Mutations in a nanobody directed at a Desulfatiglans phosphoesterase

Target phosphoesterase sequence: MKIGVIADTHLKRPDAFLRRAVEEYFDGADLILHAGDICTLEVLEAFGRRPFKAVAGNRDDRAVKARLPQRLLIEAEGLRIGLIHGWGAPWGIVGRLQGAFEGADAVVFGHTHRVLNQMENGVLYFNPGSFKGGWIAGGVRSLGILEVGDGIRGRIIRLGGG

Starting nanobody (VHH) sequence: QVQLQESGGGLVQPGGSLRLSCAASGRTSSNDPMGWFRQAPGKGREFVASINRVLSRTDYTDSVKGRFTISRDNAKNTMYLQMNNLKPEDTATYYCARSDLLGYLGKEKEYAHWGQGTQVTVSS

Folding the sequences together gives this model.
């Protein structure tokens, strides 16, 4: 099972770059996960007919916060994936996320704008990085892929500098 | 668990109208996409319409565009299908369905919860 993972799009409307990235990298994905900071519901139209789940982040607008949950637990191929935006500083975030999802095999998050693809005590902690990139010129845009089967494996895809 | 109950089917002459209802109960989210499918005798279950409240979008199979309107009443937790200008080829059992996924869902496998169906018969 292939899952596309994206976070921190920080858009008011879907743009051509987002649409092309979804078409190129999420082609054949069975599911897309958006880990928050979207920032409008209109942005999610870029996924088209692809099934997706999304959570609200701290920078999301009122409509997003009213219609999307703050966290989700997803079952895929008999494995459990927690989805949450995250909070606080980048350091220590894995510790803050421990215990947030009962029996999770992976926790997918955003917020820090930093990629992470790290196993910790049998749980994969996965951050696809920021799709928008850093606010400083030269920031790296990224998204991710999860492969779900006997276990969960993550891969980061770097889209280039801003 | 989620329970879905269709109503409003019946016998109608060509050109007539019906409104189908789908009441949802149990563990539900008003933002989960819902849809209508239909199955004619001897045929597979086919997509008719869907409503996605997160994206404020509706989608229809081509043969019903302009004749059918999907809608939802959040206060009643009920989805509707207004069917106008009915034709004999619209004769089928109509099923409502609910998904745990977001997006413009048109495939049967994307829907996790199903009602029992209501019969619509269009005959002169």
């Amino acid at each position: 099972m292939k899952i596309g993972v994206i976070a921190d799009t920080h858009l008011k409307r879907p743009d051509a770059f987002l649409r092309r990235a979804v078409e190129e990298y999420f082609d054949g994905a069975d599911l897309i996960l958006h880990a928050g900071d979207i920032c409008t519901l209109e942005v999610l139209e870029a996924f088209g007919r692809r099934p997706f789940k999304a959570v609200a982040g701290n920078r999301d607008d009122r409509a997003v916060k009213a219609r999307l949950p703050q966290r989700l637990l997803i079952e895929a191929e008999g494995l459990r994936i927690g989805l949450i935006h995250g909070w606080g500083a980048p350091w220590g975030i894995v510790g803050r996320l421990q215990g947030a999802f009962e029996g999770a095999d992976a926790v997918v998050f955003g917020h820090t704008h930093r990629v992470l693809n790290q196993m910790e005590n049998g749980v994969l902690y996965f951050n696809p990085g920021s799709f928008k990139g850093g606010w400083i010129a030269g920031g790296v845009r990224s998204l991710g892929i999860l492969e779900v089967g006997d276990g969960i494996r993550g891969r980061i895809i770097r889209l280039g500098g801003g | 668990q989620v329970q879905l109950q269709e109503s409003g089917g019946g016998l109608v002459q060509p050109g007539g109208s019906l409104r189908l209802s789908c009441a949802a109960s149990g563990r539900t989210s008003s933002n989960d996409p819902m849809g209508w499918f239909r199955q004619a005798p001897g045929k597979g279950r086919e997509f008719v319409a869907s409503i996605n409240r997160v994206l404020s979008r509706t989608d229809y199979t081509d043969s019903v565009k302009g004749r059918f309107t999907i809608s939802r009443d959040n206060a009643k937790n009920t989805m509707y299908l207004q069917m106008n200008n009915l034709k004999p080829e619209d004769t089928a059992t109509y099923y409502c369905a609910r998904s745990d996924l977001l997006g413009y869902l048109g495939k049967e496998k994307e829907y996790a919860h199903w009602g029992q169906g209501t019969q619509v018969t269009v005959s002169s």

The site centred on the target strand carrying Phe52 and Lys53, flanked by a loop (Gly48 to Pro51) and the helical residues Leu44, Glu45 and Arg67. The binder's CDR3 lay against the strand and loop, while CDR2 reached Leu44, Phe52 and Arg67, and CDR1 also touched Arg67. Numbering is sequential along each chain and follows no antibody scheme. All structures were computer models, and their binding effects were predicted rather than measured.

1. L102V was predicted to compromise binding severely. The binder's Leu102, in CDR3, had rested on target Phe52 and shared a main-chain hydrogen bond with it. With valine, the binder could not be placed reliably, perhaps because the shorter side chain covered too little of this nonpolar surface.

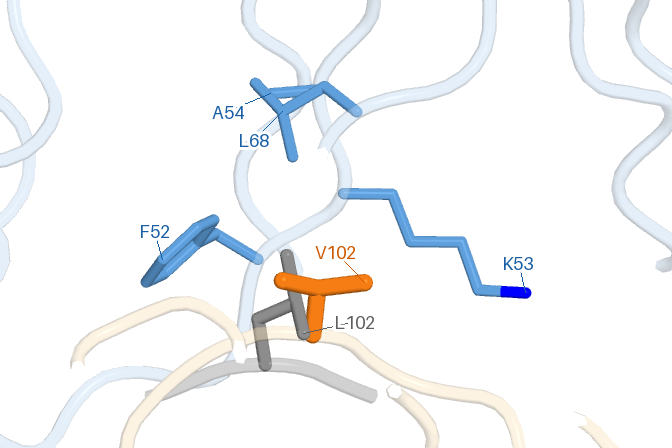
L102V near target Phe52, Lys53, Ala54 and Leu68, with the old side chain gray, the new one orange and the target's residues blue. Dashes in these pictures mark polar contacts in a single prediction; only those that persist from model to model count as bonds in the text.

2. The binder bearing L102W was predicted to hold the target better than the starting sequence, and became the working design. Trp102 kept both interactions with target Phe52 and extended to Lys53, Ala54, Leu68 and Pro69. The broad indole ring probably buried a largely nonpolar patch beyond leucine's reach. Binder Val54 also gained contact with Phe52, and Arg53 replaced Asn31 against target Arg67.

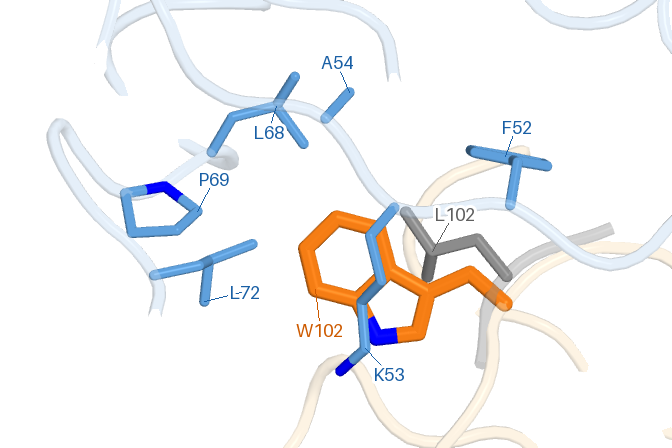
L102W with target Phe52, Lys53, Ala54, Leu68, Pro69 and Leu72.

3. With W102Y, computed affinity fell below that of the working design. Tyr102 retained the main-chain bond and touched target Phe52 and Lys53, but no longer reached Ala54, Leu68 or Pro69. A single ring with a polar tip apparently covered the patch less well.

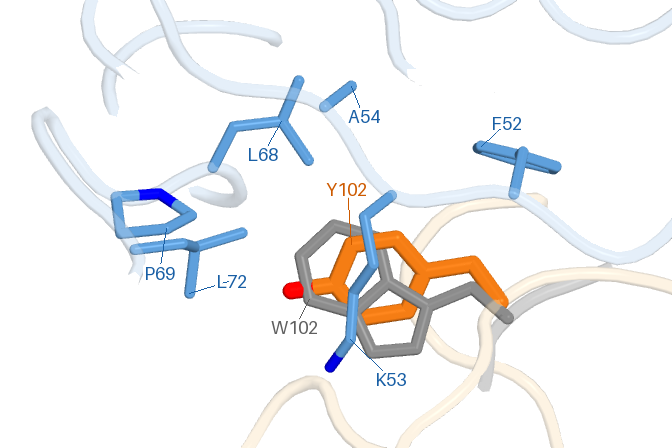
W102Y with target Phe52, Lys53, Ala54, Leu68, Pro69 and Leu72.

4. In the models, G103F greatly impaired binding. The binder's Gly103, in CDR3, had only grazed target Phe52, yet the mutant found no dependable binding position. There may have been no room for a ring, or the loop may have needed glycine's backbone flexibility.

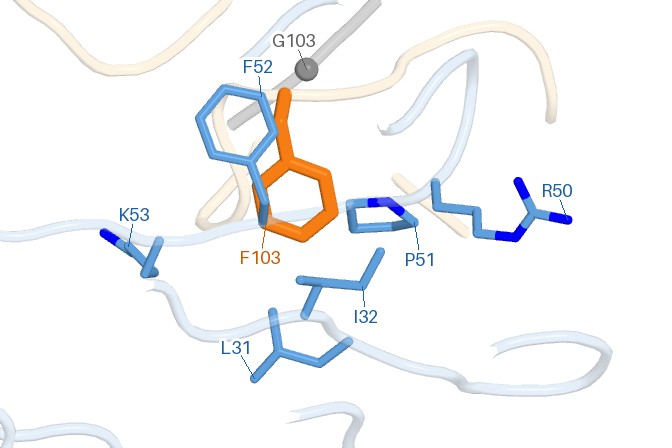
G103F laid onto the earlier design's pose, with target Leu31, Ile32 and Arg50 to Lys53.

5. The N52Q mutant was expected to bind better than the working design, and replaced it. Neither asparagine nor glutamine at this CDR2 position touched the target consistently, so direct contacts did not explain the gain. The effect may have been indirect: binder Leu55 now met target Glu45 and Trp102 reached Leu72, although Tyr104 left Gly48.

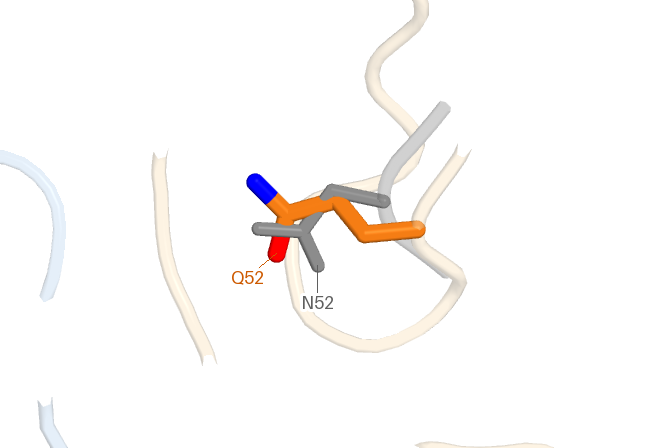
N52Q, with no target residue close enough to be drawn.

6. For D100Y/G103I, predicted affinity dropped far below that of the working design. In CDR3, Asp100 had formed a backbone hydrogen bond with target Lys53, and Gly103 had lain just against Phe52. No reliable complex emerged. The failure resembled that of G103F, but the two mutations could not be separated.

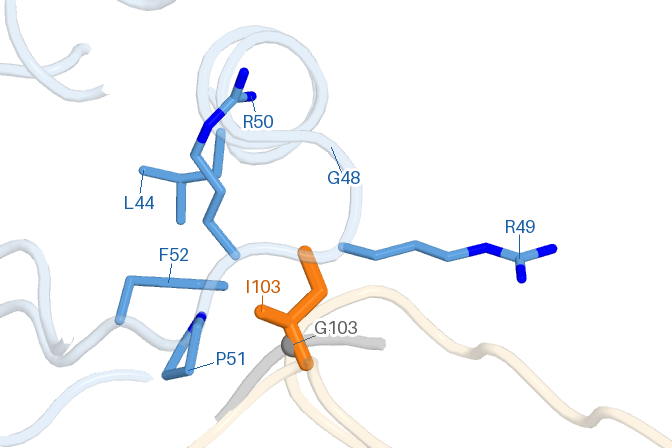
G103I with target Leu44 and Gly48 to Phe52.

7. L55S/D100E appeared to weaken modelled binding greatly. The binder's Leu55, in CDR2, had leaned on target Glu45 and Phe52, while Asp100 supplied the backbone bond to Lys53. The mutant's placement was uncertain. Serine may have given up useful nonpolar contact, though the longer acid at position 100 could also have been responsible.

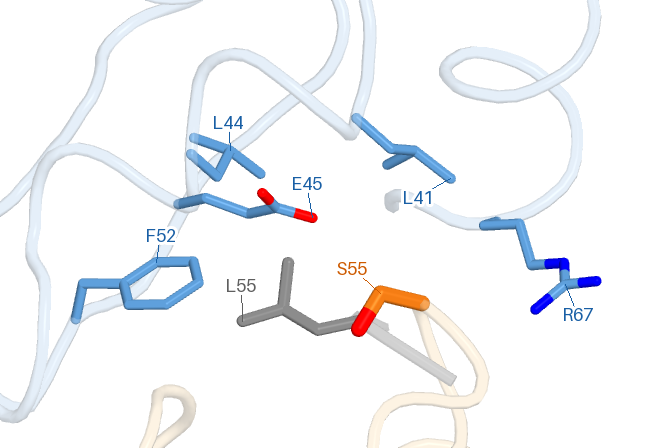
L55S with target Leu41, Leu44, Glu45, Phe52 and Arg67.

8. The binder carrying S56D was predicted to bind better than the working design, and was carried forward. In CDR2, Ser56 had hydrogen-bonded to target Arg67, whereas Asp56 only brushed it. Elsewhere, binder Tyr104 gained a hydrogen bond to target Glu45. That bond, or a loose attraction between aspartate and arginine, may have accounted for the improvement.

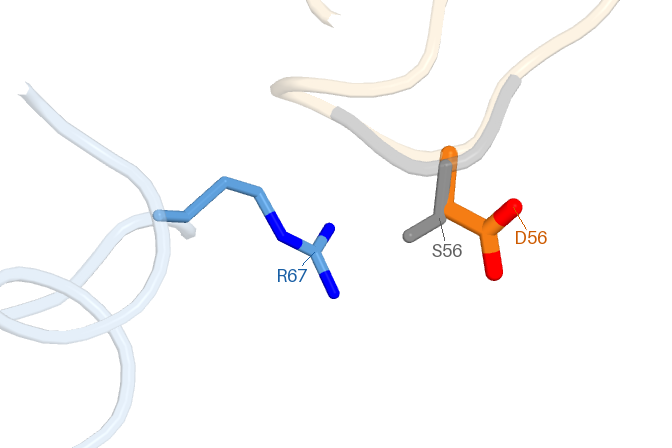
S56D with target Arg67.

9. With D59W/W102S, computed affinity was greatly diminished. The binder's Asp59, in CDR2, had formed a salt bridge with target Arg49, and Trp102 had covered the patch from Phe52 to Leu72. The models gave no trustworthy arrangement. Losing the indole was a plausible cause, given the earlier mutants at position 102, but it was not tested alone here.

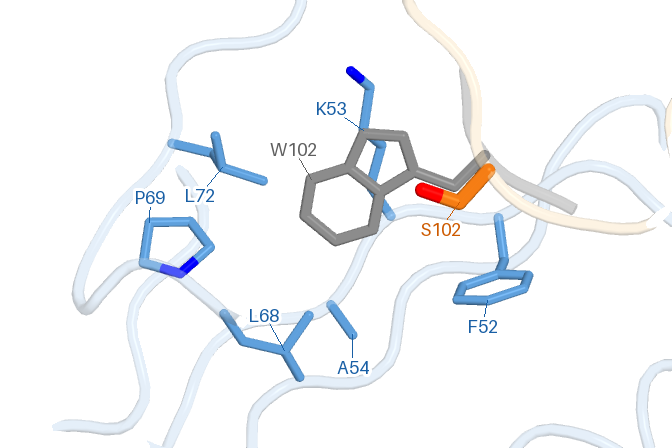
W102S with target Phe52, Lys53, Ala54, Leu68, Pro69 and Leu72.

10. The reversion W102L was predicted to compromise binding heavily. Leu102 kept the main-chain bond and contact with target Phe52 but left the rest of the patch uncovered. Binder Arg53, Val54 and Leu55 also lost contacts, although Leu101 gained one with target Lys53. The indole therefore seemed to help seat CDR2 as well.

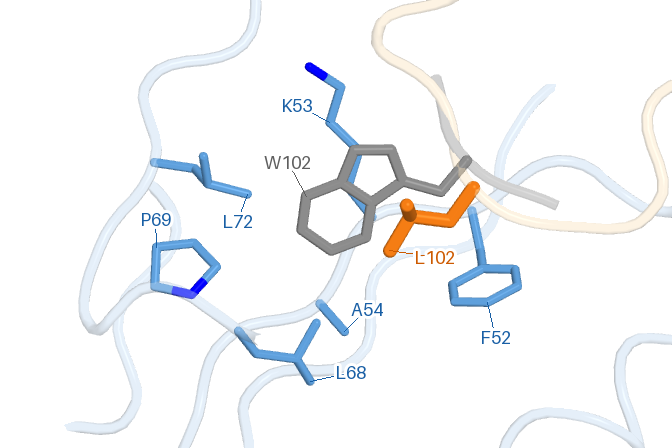
W102L with target Phe52, Lys53, Ala54, Leu68, Pro69 and Leu72.

11. The G103V mutant was expected to bind far worse than the working design. Replacing the glycine that skimmed target Phe52 again left the binder without a credible position. Even a modest side chain seemed unacceptable, consistent with tight space or a backbone shape that required glycine.

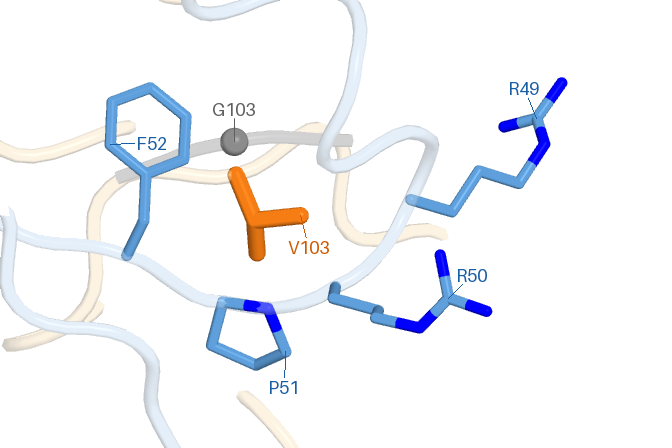
G103V with target Arg49, Arg50, Pro51 and Phe52.

12. For D59W/D100L, predicted affinity improved, and this mutant became the working design. Trp59 lay against target Arg49 in place of the salt bridge, while Leu100 preserved the backbone bond to Lys53. Binder Leu55 lost contact with target Glu45. An indole can pair favorably with arginine, and removing charges can make burial easier, but neither mutation could be credited alone. Trp59's success here pointed further to W102S as the problem in mutant 9.

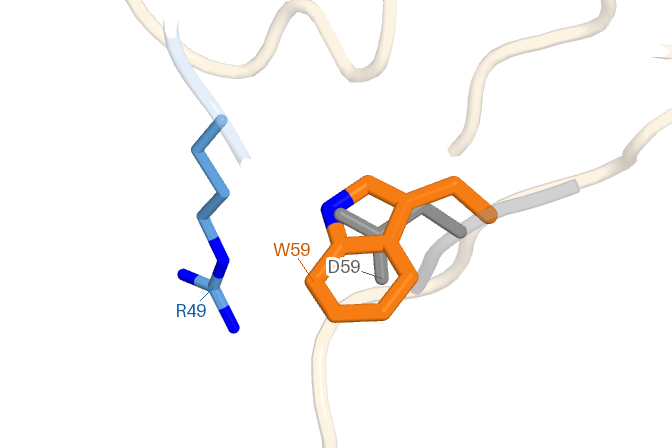
D59W with target Arg49.

13. W102L, made in this new background, again reduced modelled binding sharply. Leu102 engaged only target Phe52, binder Arg53 and Val54 lost contacts, and Tyr104 lost its hydrogen bond to Glu45. A new salt bridge from binder Asp56 to target Arg67, and contact between Leu101 and Lys53, did not compensate.

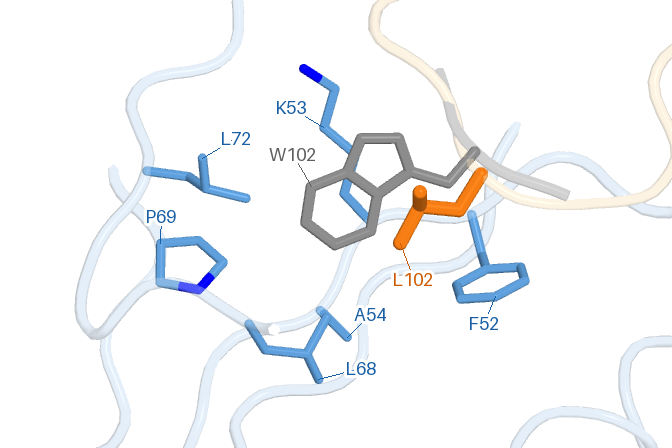
W102L with target Phe52, Lys53, Ala54, Leu68, Pro69 and Leu72.

14. The binder bearing L100F was predicted to bind about as well as the working design, which kept Leu100. Both residues made the same backbone hydrogen bond to target Lys53. Because that bond did not use the binder's side chain, the position could plausibly accept either nonpolar group.

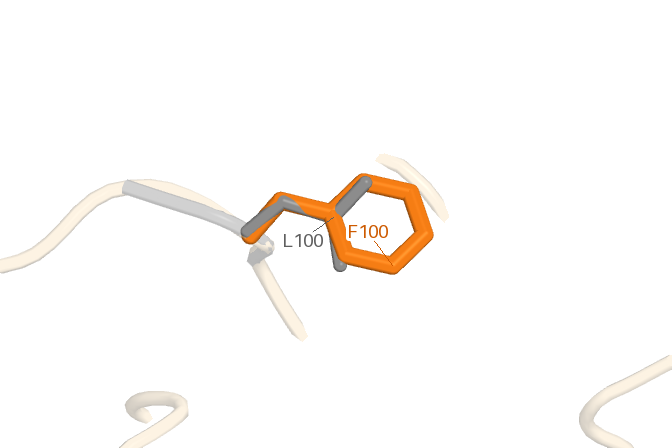
L100F, with no target residue close enough to be drawn.

15. With L105Y, computed affinity fell steeply. The binder's Leu105, in CDR3, had sat against target Pro51, whereas Tyr105 made no lasting contact. Binder Trp59 also left Arg49, and Tyr104 disengaged from Glu45, although the Asp56 salt bridge to Arg67 appeared. The larger, more polar ring may have fitted poorly and displaced its neighbors.

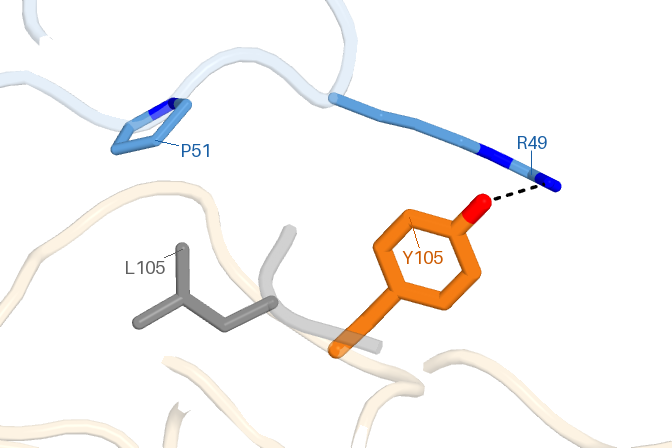
L105Y with target Arg49 and Pro51.

16. E110L was predicted to impair binding greatly. Glutamate and leucine at this CDR3 position both touched target Pro51, so the local contact did not explain the loss. However, binder Tyr104 parted from Glu45 and Val54 lost its backbone bond to Arg67, while Asp56 again bridged to Arg67. Glu110 may have supported the loop's shape or complemented the basic target residues nearby.

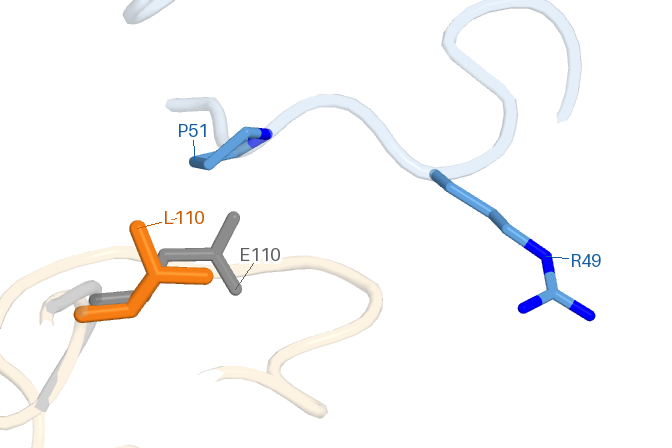
E110L with target Arg49 and Pro51.

17. The D32Q/V54I mutant was expected to bind worse than the working design. In CDR1, Asp32 had marginally touched target Lys53, and Gln32 made no steady contact. In CDR2, Ile54 kept valine's contacts with Phe52 and Leu68 but lost the backbone bond to Arg67, against which binder Arg53 also stopped resting. Either the lost charge or the added bulk could have been responsible.

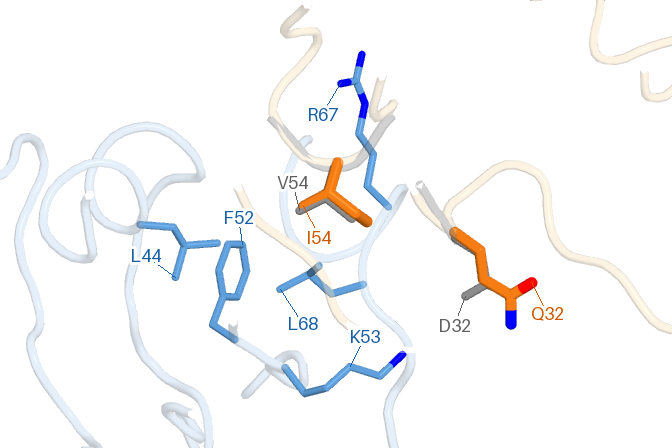
D32Q/V54I with target Leu44, Phe52, Lys53, Arg67 and Leu68.

The best design overall was mutant 12, which carried N52Q/S56D/D59W/D100L/L102W. It was predicted to bind far better than the starting nanobody, and its interface was modelled with confidence.

Final sequence: QVQLQESGGGLVQPGGSLRLSCAASGRTSSNDPMGWFRQAPGKGREFVASIQRVLDRTWYTDSVKGRFTISRDNAKNTMYLQMNNLKPEDTATYYCARSLLWGYLGKEKEYAHWGQGTQVTVSS

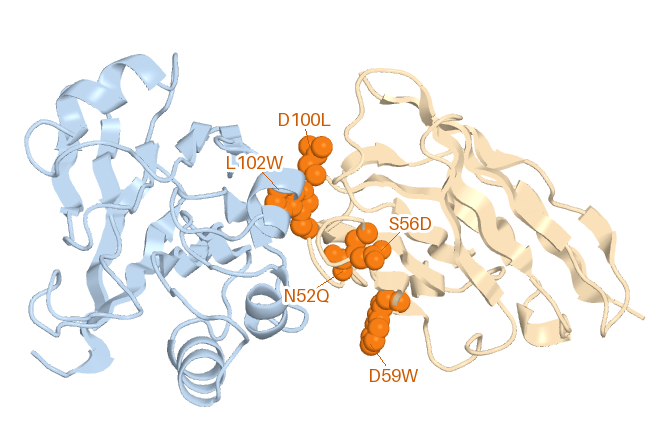
The whole final complex, with the target pale blue, the binder pale orange and side chains that differ from the start as orange spheres.

The predictions favored a binder anchored on the target's Phe52 strand by backbone hydrogen bonds from positions 100 and 102. Position 102 called for tryptophan, whose large ring reached Ala54, Leu68, Pro69 and Leu72. Position 103 favored glycine, while position 100 accepted leucine or phenylalanine. Around this anchor, binder Leu101, Leu105 and Glu110 met target Pro51, and the aliphatic Val54 and Leu55 covered Phe52 and its neighbors Leu68 and Leu44.

At the charged rim, the preferred design offered Tyr104 and Arg57 to target Glu45, Trp59 to Arg49, and backbone hydrogen bonds from Arg53 and Val54 to Arg67. Gln52 and Asp56 were favored despite making little or no direct contact. The predictions argued against smaller residues at 102, added side chains at 103, tyrosine at 105 and leucine at 110. They also suggested that a salt bridge to Arg67 was no substitute for the wider fit, since it appeared in several mutants computed to bind much more weakly.